Fitting an antibody to a glutaredoxin domain

The site on this glutaredoxin domain-containing protein, from Candidatus Omnitrophica bacterium 4484_70.2, poses a mixed chemical problem. Hydrophobic side chains and exposed backbone lie close to acidic and basic groups, and burying one kind of surface can mean stripping water from another.

The target sequence: MTNLKKDIYLKLMEEIILFSGEGCPACDEVKKHLKNPSRIKIVDVTKDEDYARLAFENDILAIPTVAIKTSDGIKKCELKFEGNTVKAKCGNKEIIL

The starting antibody Fv: VH: EVQLVESGGGLVKPGGSLRLSCAASGFTFGNYAYSWVRQTPEKRLEWVATIWIGGSITYFPDSVQGRFTISRDNAKNSLYLQMNSLRAEDTAVYYCAREYNSDGGEQGFSWGQGTTVTVSS VL: DIVMTQTPLSLSVTPGQPASISCKSSQSLLKSDGDNRLNWYLQKPGQSPQLLIYLASKRASGVPDRFSGSGSGTDFTLKISRVEAEDVGVYYCLQTYNLLRTFGGGTKVEIK

This is the structural model for those sequences.
Amino acid sequence: MTNLKKDIYLKLMEEIILFSGEGCPACDEVKKHLKNPSRIKIVDVTKDEDYARLAFENDILAIPTVAIKTSDGIKKCELKFEGNTVKAKCGNKEIIL
Amino acid sequence: EVQLVESGGGLVKPGGSLRLSCAASGFTFGNYAYSWVRQTPEKRLEWVATIWIGGSITYFPDSVQGRFTISRDNAKNSLYLQMNSLRAEDTAVYYCAREYNSDGGEQGFSWGQGTTVTVSS
Amino acid sequence: DIVMTQTPLSLSVTPGQPASISCKSSQSLLKSDGDNRLNWYLQKPGQSPQLLIYLASKRASGVPDRFSGSGSGTDFTLKISRVEAEDVGVYYCLQTYNLLRTFGGGTKVEIK
Repeated sequence: MTNLKKDIYLKLMEEIILFSGEGCPACDEVKKHLKNPSRIKIVDVTKDEDYARLAFENDILAIPTVAIKTSDGIKKCELKFEGNTVKAKCGNKEIIL
Repeated sequence: EVQLVESGGGLVKPGGSLRLSCAASGFTFGNYAYSWVRQTPEKRLEWVATIWIGGSITYFPDSVQGRFTISRDNAKNSLYLQMNSLRAEDTAVYYCAREYNSDGGEQGFSWGQGTTVTVSS
Repeated sequence: DIVMTQTPLSLSVTPGQPASISCKSSQSLLKSDGDNRLNWYLQKPGQSPQLLIYLASKRASGVPDRFSGSGSGTDFTLKISRVEAEDVGVYYCLQTYNLLRTFGGGTKVEIK
């Protein structure tokens, strides 16, 4: 497997996480507008201490927050509403959620 | 639009206790982590407590560990700092801080106005 | 604990002239995501601190573009390209690399 093919393969293994919780109207608004809900791991950080610790350790200090998890770590994304679409800007690329 | 208003400061003798409150408005209180940061008379800034979004994770520096407790009441949009066994070196202006500066994900404190605690004989 | 050292302790600047403030950390603030966990705050006289720069180089909303942050690892700089009267106050760096957040000692900026 060439380095380019390996890089593409690792990119396809990316996990998109939505950190969320109960009693969060902004979280509910994001969930309502997801185009690809099956691709997104939705996490309740108010109930699951393991995910709460993961979020805290990675500077996720507010909800809703979207992040990409890979073998190299977690990258926090900027969440954007554009009309009826919710996007995540993760570095220099955008993902339609 | 973000407002954080501290109260409960005052003069207290060494060994005494004081409870600070922070009333929040203009945003969804429950969605954020919060900290208390104090400013000494020498104008040094010191972080003194953090409470995370769910409220189950709290964190303190050694200088206040075991003496200070941080708590939140999401129904009242309020953050609290319980300070026990106060010492002269705890004299400071205490700021309530929301962990994000804006809802757009800027990583920094939004600060309240501060409340003054003086620990003196 | 991560020690944050700011220099100078104070500086006096003629309006319209540049200013530069250094912040050095006792260990690297660079995390595996490629961002340095270093913020800059300004406390104007009689006010609470306000965020200027986060992640070493990103300007907070509403902060004029005459403010810029640079540096990586252990050495960081805040620059003001043209100091204005409203820029007076005390500047603080803050590391957020670990949960034991620590501030620099502050740099007082005055107009002369």

The structures and outcomes here all come from computation, and none has been checked by experiment. HC and LC mark the antibody's heavy and light chains, each numbered sequentially; residues without a chain label belong to the target.

At the start, HC Asn31 and HC Ala33 make backbone hydrogen bonds to Ile63 and Leu61 in a target loop, while HC Trp52 rests against the neighbouring helix. Each mutant is built on and compared with the reference, the best design so far.

What does LC Leu99→Lys do? Prediction: the modelled interface improves, and this mutant becomes the reference. Lysine keeps leucine's contact with Phe56, and LC Lys31 gains a salt bridge to Asp59. The long lysine stem can probably cover the ring while its charge complements the nearby acid.

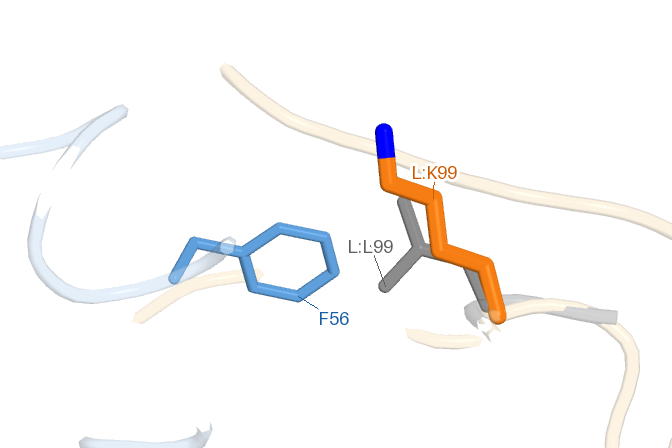
LC Leu99→Lys beside Phe56, with the old side chain gray, the new one orange and target residues blue. Here and below, any dashes link polar atoms that lie close in one sampled model; the description keeps to bonds found in a majority of the models.

How does HC Tyr100→Asp fare? Prediction: computed binding goes down. Tyrosine lies against Leu61 and Ala62 and hydrogen-bonds to Lys76 and the backbone of Asp59 and Leu61. Aspartate only grazes Leu61. HC Asn101 picks up a bond to Lys76, but a small acid seems a poor substitute for the ring.

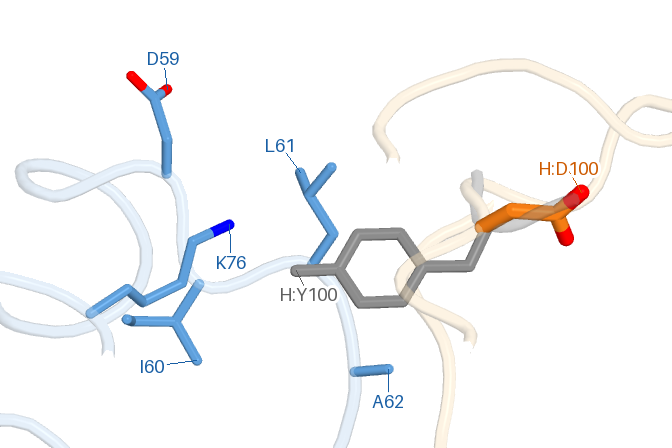
HC Tyr100→Asp with the Asp59 to Ala62 stretch and Lys76.

And HC Tyr100→Ile? Prediction: this is a poorer predicted binder than the reference. Isoleucine makes no lasting contact, although HC Asn101 now reaches Ala62, Thr65 and Lys76. Hydrophobicity alone apparently cannot replace tyrosine.

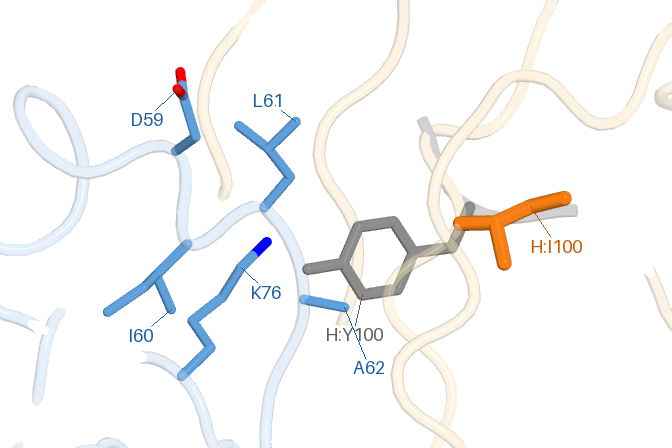
HC Tyr100→Ile with Asp59, Leu61, Ala62 and Lys76.

What about HC Gly54→Leu together with LC Asn98→Thr? Prediction: predicted affinity is higher, and both substitutions enter the reference. Glycine hardly reaches Thr46, whereas leucine sits against it. LC position 98 has no persistent contact in either form. The added packing is a plausible cause, but neither substitution is tested alone.

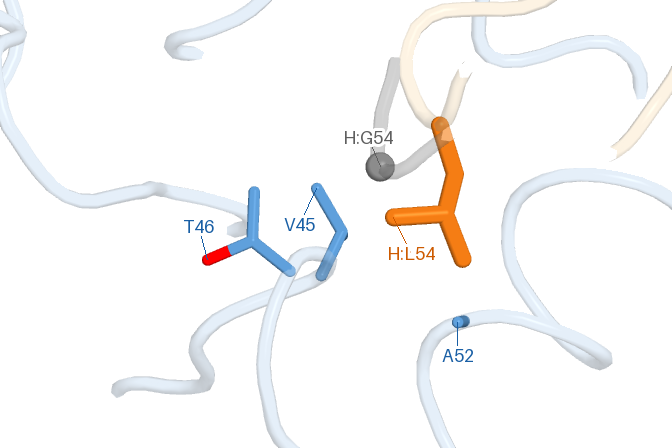
HC Gly54→Leu near Val45, Thr46 and Ala52.

What follows from HC Asn31→Leu? Prediction: the modelled interface deteriorates sharply. Like asparagine, leucine touches Cys24 and Ile63 and keeps the backbone hydrogen bond to Ile63, while HC Leu54 gains contact with Glu49. These contacts do not explain the drop.

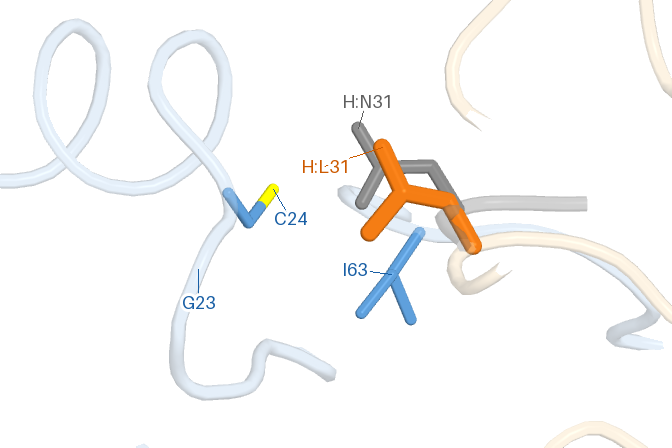
HC Asn31→Leu beside Gly23, Cys24 and Ile63.

How do HC Ile53→Met and HC Tyr100→Leu do as a pair? Prediction: the mutant is predicted to bind more weakly. Methionine retains isoleucine's contacts with Leu61, Ala62 and Ile63. HC position 100 only brushes Leu61, both in this reference's model and in the mutant. Losing the ring would fit the earlier results, but the substitutions cannot be separated.

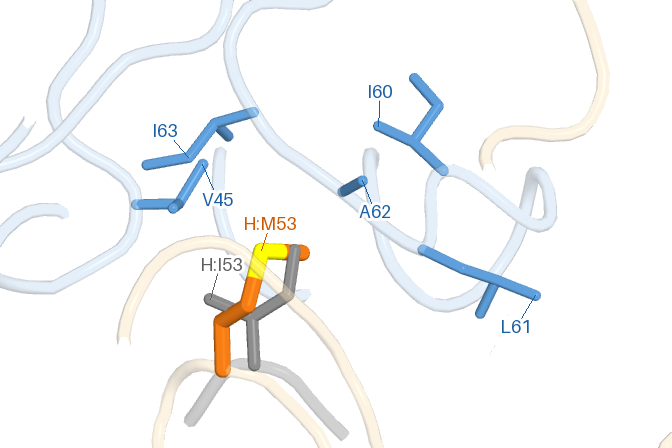
HC Ile53→Met against Leu61, Ala62 and Ile63.

What happens with HC Ile53→Pro? Prediction: computed binding falls steeply. Isoleucine rests on Leu61, Ala62 and Ile63, but the proline mutant cannot be placed reliably on the target. Proline restricts the backbone and removes an amide hydrogen, so it may distort this antibody loop.

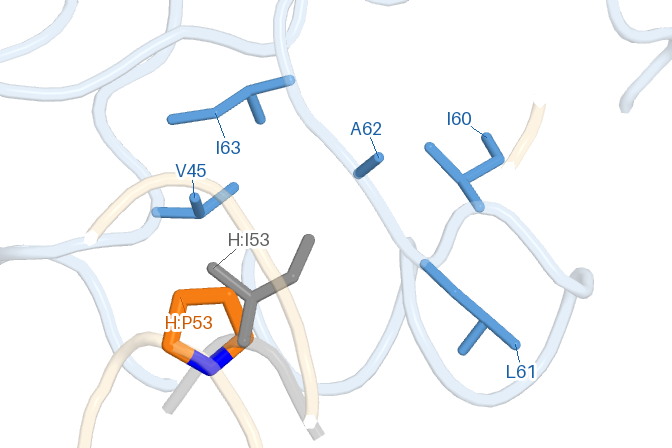
HC Ile53→Pro with Val45 and the Ile60 to Ile63 stretch.

What is the effect of HC Trp52→Phe? Prediction: the mutant is predicted to bind more tightly and takes over as the reference. Phenylalanine keeps Ala52, Ala55 and Phe56, trading tryptophan's Val45 contact and hydrogen bond to the Ile60 backbone for contact with Leu61. HC Ile53 shifts from Leu61 to Val45, HC Leu54 reaches Glu49, and HC Ile57 reaches Arg53. The smaller ring may let the whole loop settle against the helix.

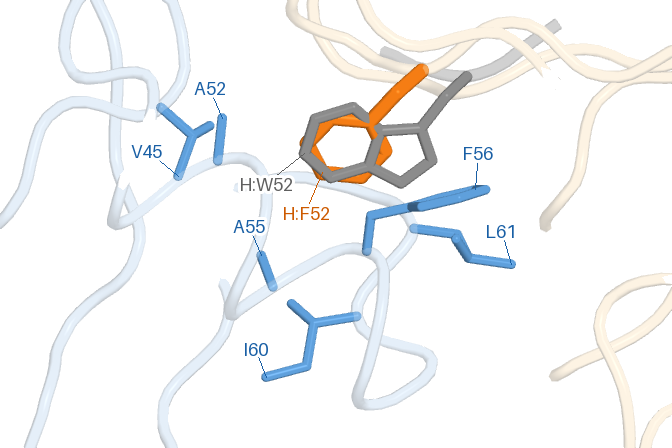
HC Trp52→Phe among Val45, Ala52, Ala55, Phe56, Ile60 and Leu61.

What do LC Asp33→Arg and LC Arg37→Met do together? Prediction: computed binding is about the same, so the reference stays. At LC position 33, a backbone hydrogen bond to Lys75 gives way to simple contact. Methionine scarcely meets Asp59, which loses its salt bridges to both LC Arg37 and LC Lys31. Those bridges appear dispensable, at least in this combination.

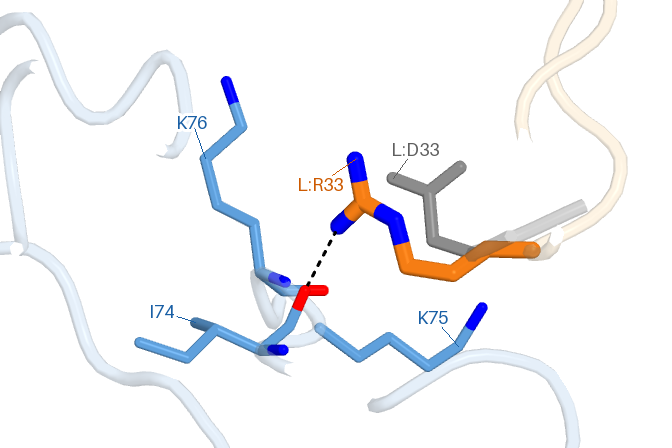
LC Asp33→Arg near Ile74, Lys75 and Lys76.

How about HC Leu54→Thr with HC Gln107→Glu? Prediction: predicted affinity is lower. Leucine covers Glu49 and Ala52, while threonine just skims Val45 and Ala52. Glutamate turns a marginal contact with Lys76 into a salt bridge, and HC Ile53 regains Leu61, but LC Arg37 loses its bridge to Asp59. Reduced helix packing may be the cost, though either substitution could be responsible.

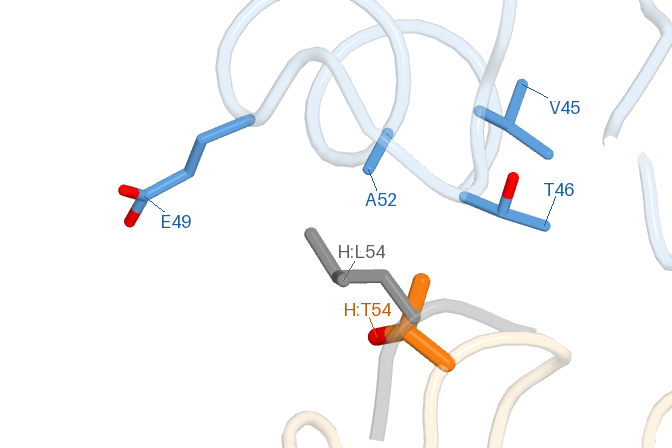
HC Leu54→Thr with Val45, Thr46, Glu49 and Ala52.

Where does HC Asn31→Ser lead? Prediction: the modelled interface is about as good as before. Serine gives up Cys24 but still touches Ile63 and bonds to its backbone. Given the leucine result, this position seems to suit small polar side chains.

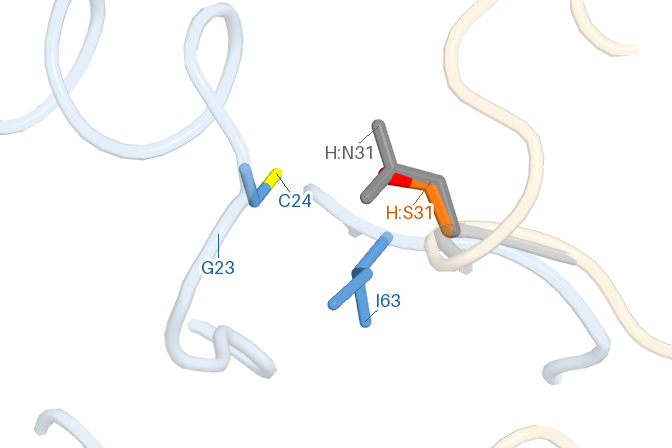
HC Asn31→Ser beside Cys24 and Ile63.

What comes of HC Phe52→Ala? Prediction: predicted affinity is essentially unchanged. Alanine keeps Phe56 but loses Ala52, Ala55 and Leu61. HC Ile53 moves back onto Leu61, perhaps compensating. A ring is apparently optional here, so phenylalanine's advantage may owe more to shedding tryptophan's bulk than to its own contacts.

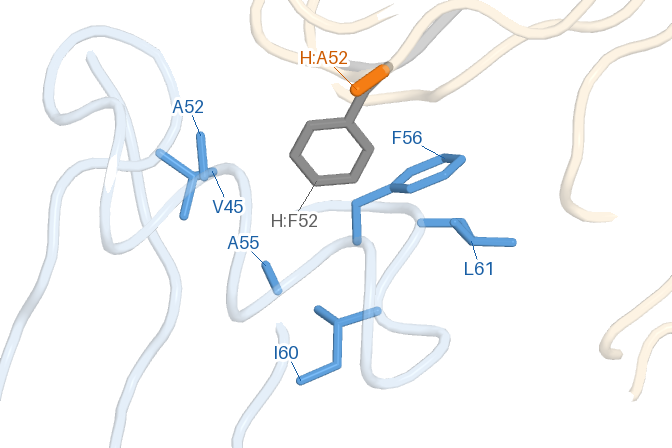
HC Phe52→Ala facing Ala52, Ala55, Phe56 and Leu61.

What does HC Glu106→Asn bring? Prediction: computed binding holds level. Neither side chain engages the target consistently. HC Asn101 gains a hydrogen bond to Thr65, and HC Ser102 and HC Asp103 meet Lys76, while LC Lys31 loses its bridge to Asp59. The contacts rearrange with no net benefit.

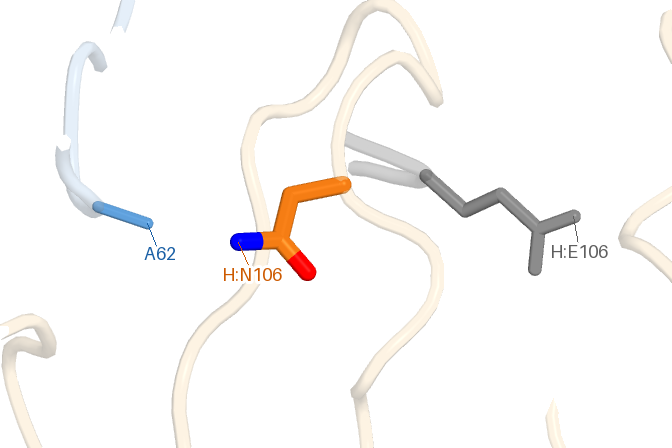
HC Glu106→Asn near Ala62, with the old binder laid onto the new pose.

And LC Asp33→Arg on its own? Prediction: the mutant is neither a better nor a poorer predicted binder. Arginine lies along Ile74 and Lys75 in place of the backbone hydrogen bond to Lys75, and the bridge from LC Lys31 to Asp59 disappears. This position seems indifferent to the sign of its charge.

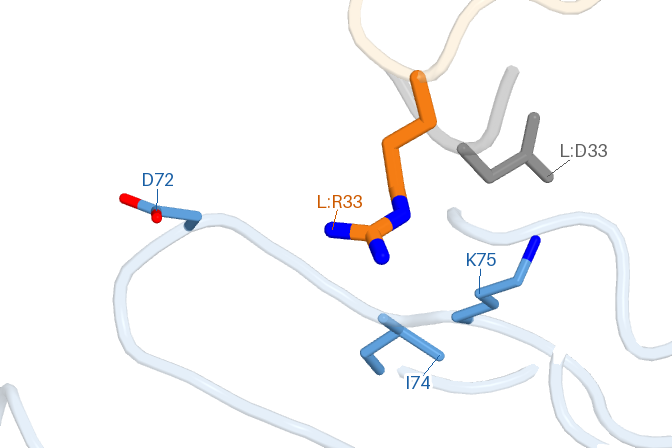
LC Asp33→Arg near Asp72, Ile74 and Lys75.

How does HC Ile57→Thr turn out? Prediction: computed binding drops. Isoleucine spans Ala52, Arg53 and Phe56, whereas threonine retains only Phe56. Both branch at the beta carbon, so the loss probably reflects threonine's shorter reach and greater polarity against the helix.

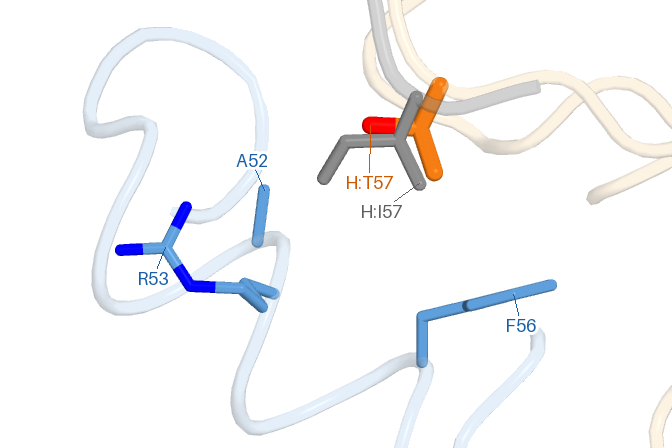
HC Ile57→Thr against Ala52, Arg53 and Phe56.

What about HC Phe52→Arg? Prediction: this is a far poorer predicted binder. Arginine still touches Phe56 and Leu61 and hydrogen-bonds to the backbone of Ala55, Phe56 and Ile60, but no longer packs against Ala52 or Ala55. HC Ile57 loses Arg53, and LC Lys31 and LC Arg37 lose Asp59. Since alanine is tolerated, the likely problem is burying a large charged group in a hydrophobic patch.

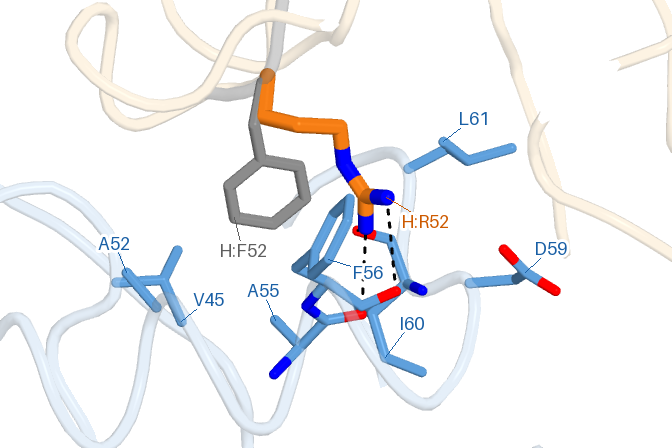
HC Phe52→Arg with Ala55, Phe56, Asp59, Ile60 and Leu61.

What does HC Phe52→Tyr do? Prediction: predicted affinity stays roughly where it is. Tyrosine keeps Ala52, Phe56 and Leu61, loses Ala55 and adds a hydrogen bond to the Ile60 backbone. LC Asp33 loses its bond to Lys75. The hydroxyl seems to be accommodated without reward.

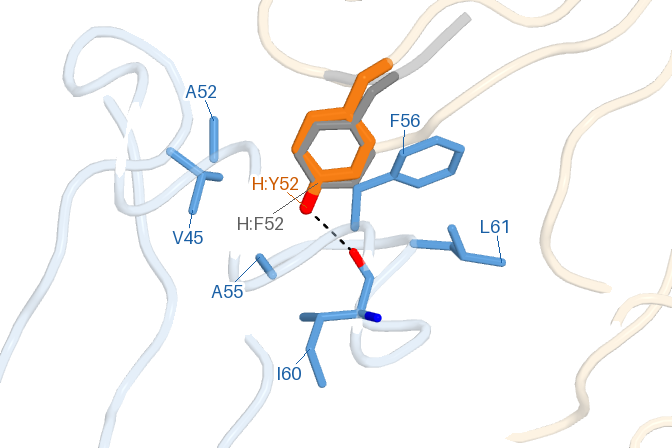
HC Phe52→Tyr with Ala52, Ala55, Phe56, Ile60 and Leu61.

How does HC Tyr100→Trp compare? Prediction: the modelled interface is comparable to the reference. Tyrosine contacts Leu61 and Ala62 and bonds to Lys76, while tryptophan merely grazes Leu61. HC Asp103 forms a salt bridge to Lys76 and HC Asn101 bonds to Thr65, as LC Lys31 and LC Asp33 lose their links to Asp59 and Lys75. Direct contacts do not explain why tryptophan is tolerated; an aromatic ring may help shape this antibody loop.

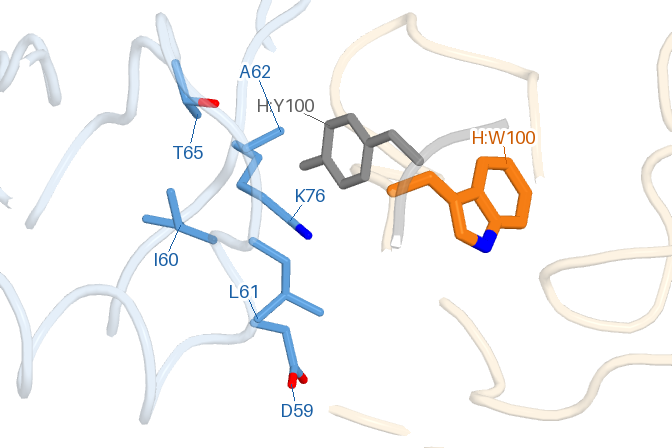
HC Tyr100→Trp with Leu61, Ala62, Thr65 and Lys76.

The best design overall carries HC Trp52→Phe, HC Gly54→Leu, LC Asn98→Thr and LC Leu99→Lys. It is a far better predicted binder than the start, with a confidently modelled interface.

Its sequence: VH: EVQLVESGGGLVKPGGSLRLSCAASGFTFGNYAYSWVRQTPEKRLEWVATIFILGSITYFPDSVQGRFTISRDNAKNSLYLQMNSLRAEDTAVYYCAREYNSDGGEQGFSWGQGTTVTVSS VL: DIVMTQTPLSLSVTPGQPASISCKSSQSLLKSDGDNRLNWYLQKPGQSPQLLIYLASKRASGVPDRFSGSGSGTDFTLKISRVEAEDVGVYYCLQTYTKLRTFGGGTKVEIK

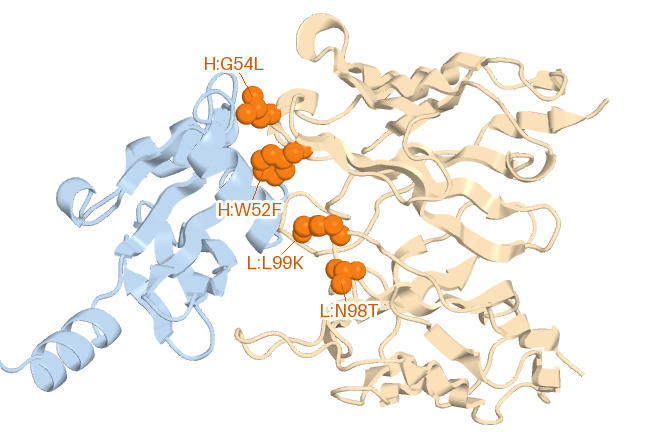
The final complex, with the target pale blue, the antibody pale orange and side chains that differ from the start as orange spheres.

For this target, the predictions favor backbone pairing with Leu61 and Ile63, through HC Ala33 and a small polar residue at HC 31, alongside hydrophobic cover for the helix. That cover comes from isoleucine at HC 53 and HC 57 and, on less direct evidence, leucine at HC 54. HC 52 suits an uncharged residue smaller than tryptophan, with phenylalanine, tyrosine and alanine about equal. HC 100 prefers an aromatic ring. Lysine is favored at LC 99, where in the final model it touches Phe56, bonds to its backbone and forms a salt bridge to Asp59.

The predictions argue most strongly against leucine at HC 31, arginine at HC 52 and proline at HC 53, and also against threonine at HC 57 and aspartate or isoleucine at HC 100. Peripheral salt bridges and hydrogen bonds often come and go with little computed effect, so they look like a poor trade for close hydrophobic fit.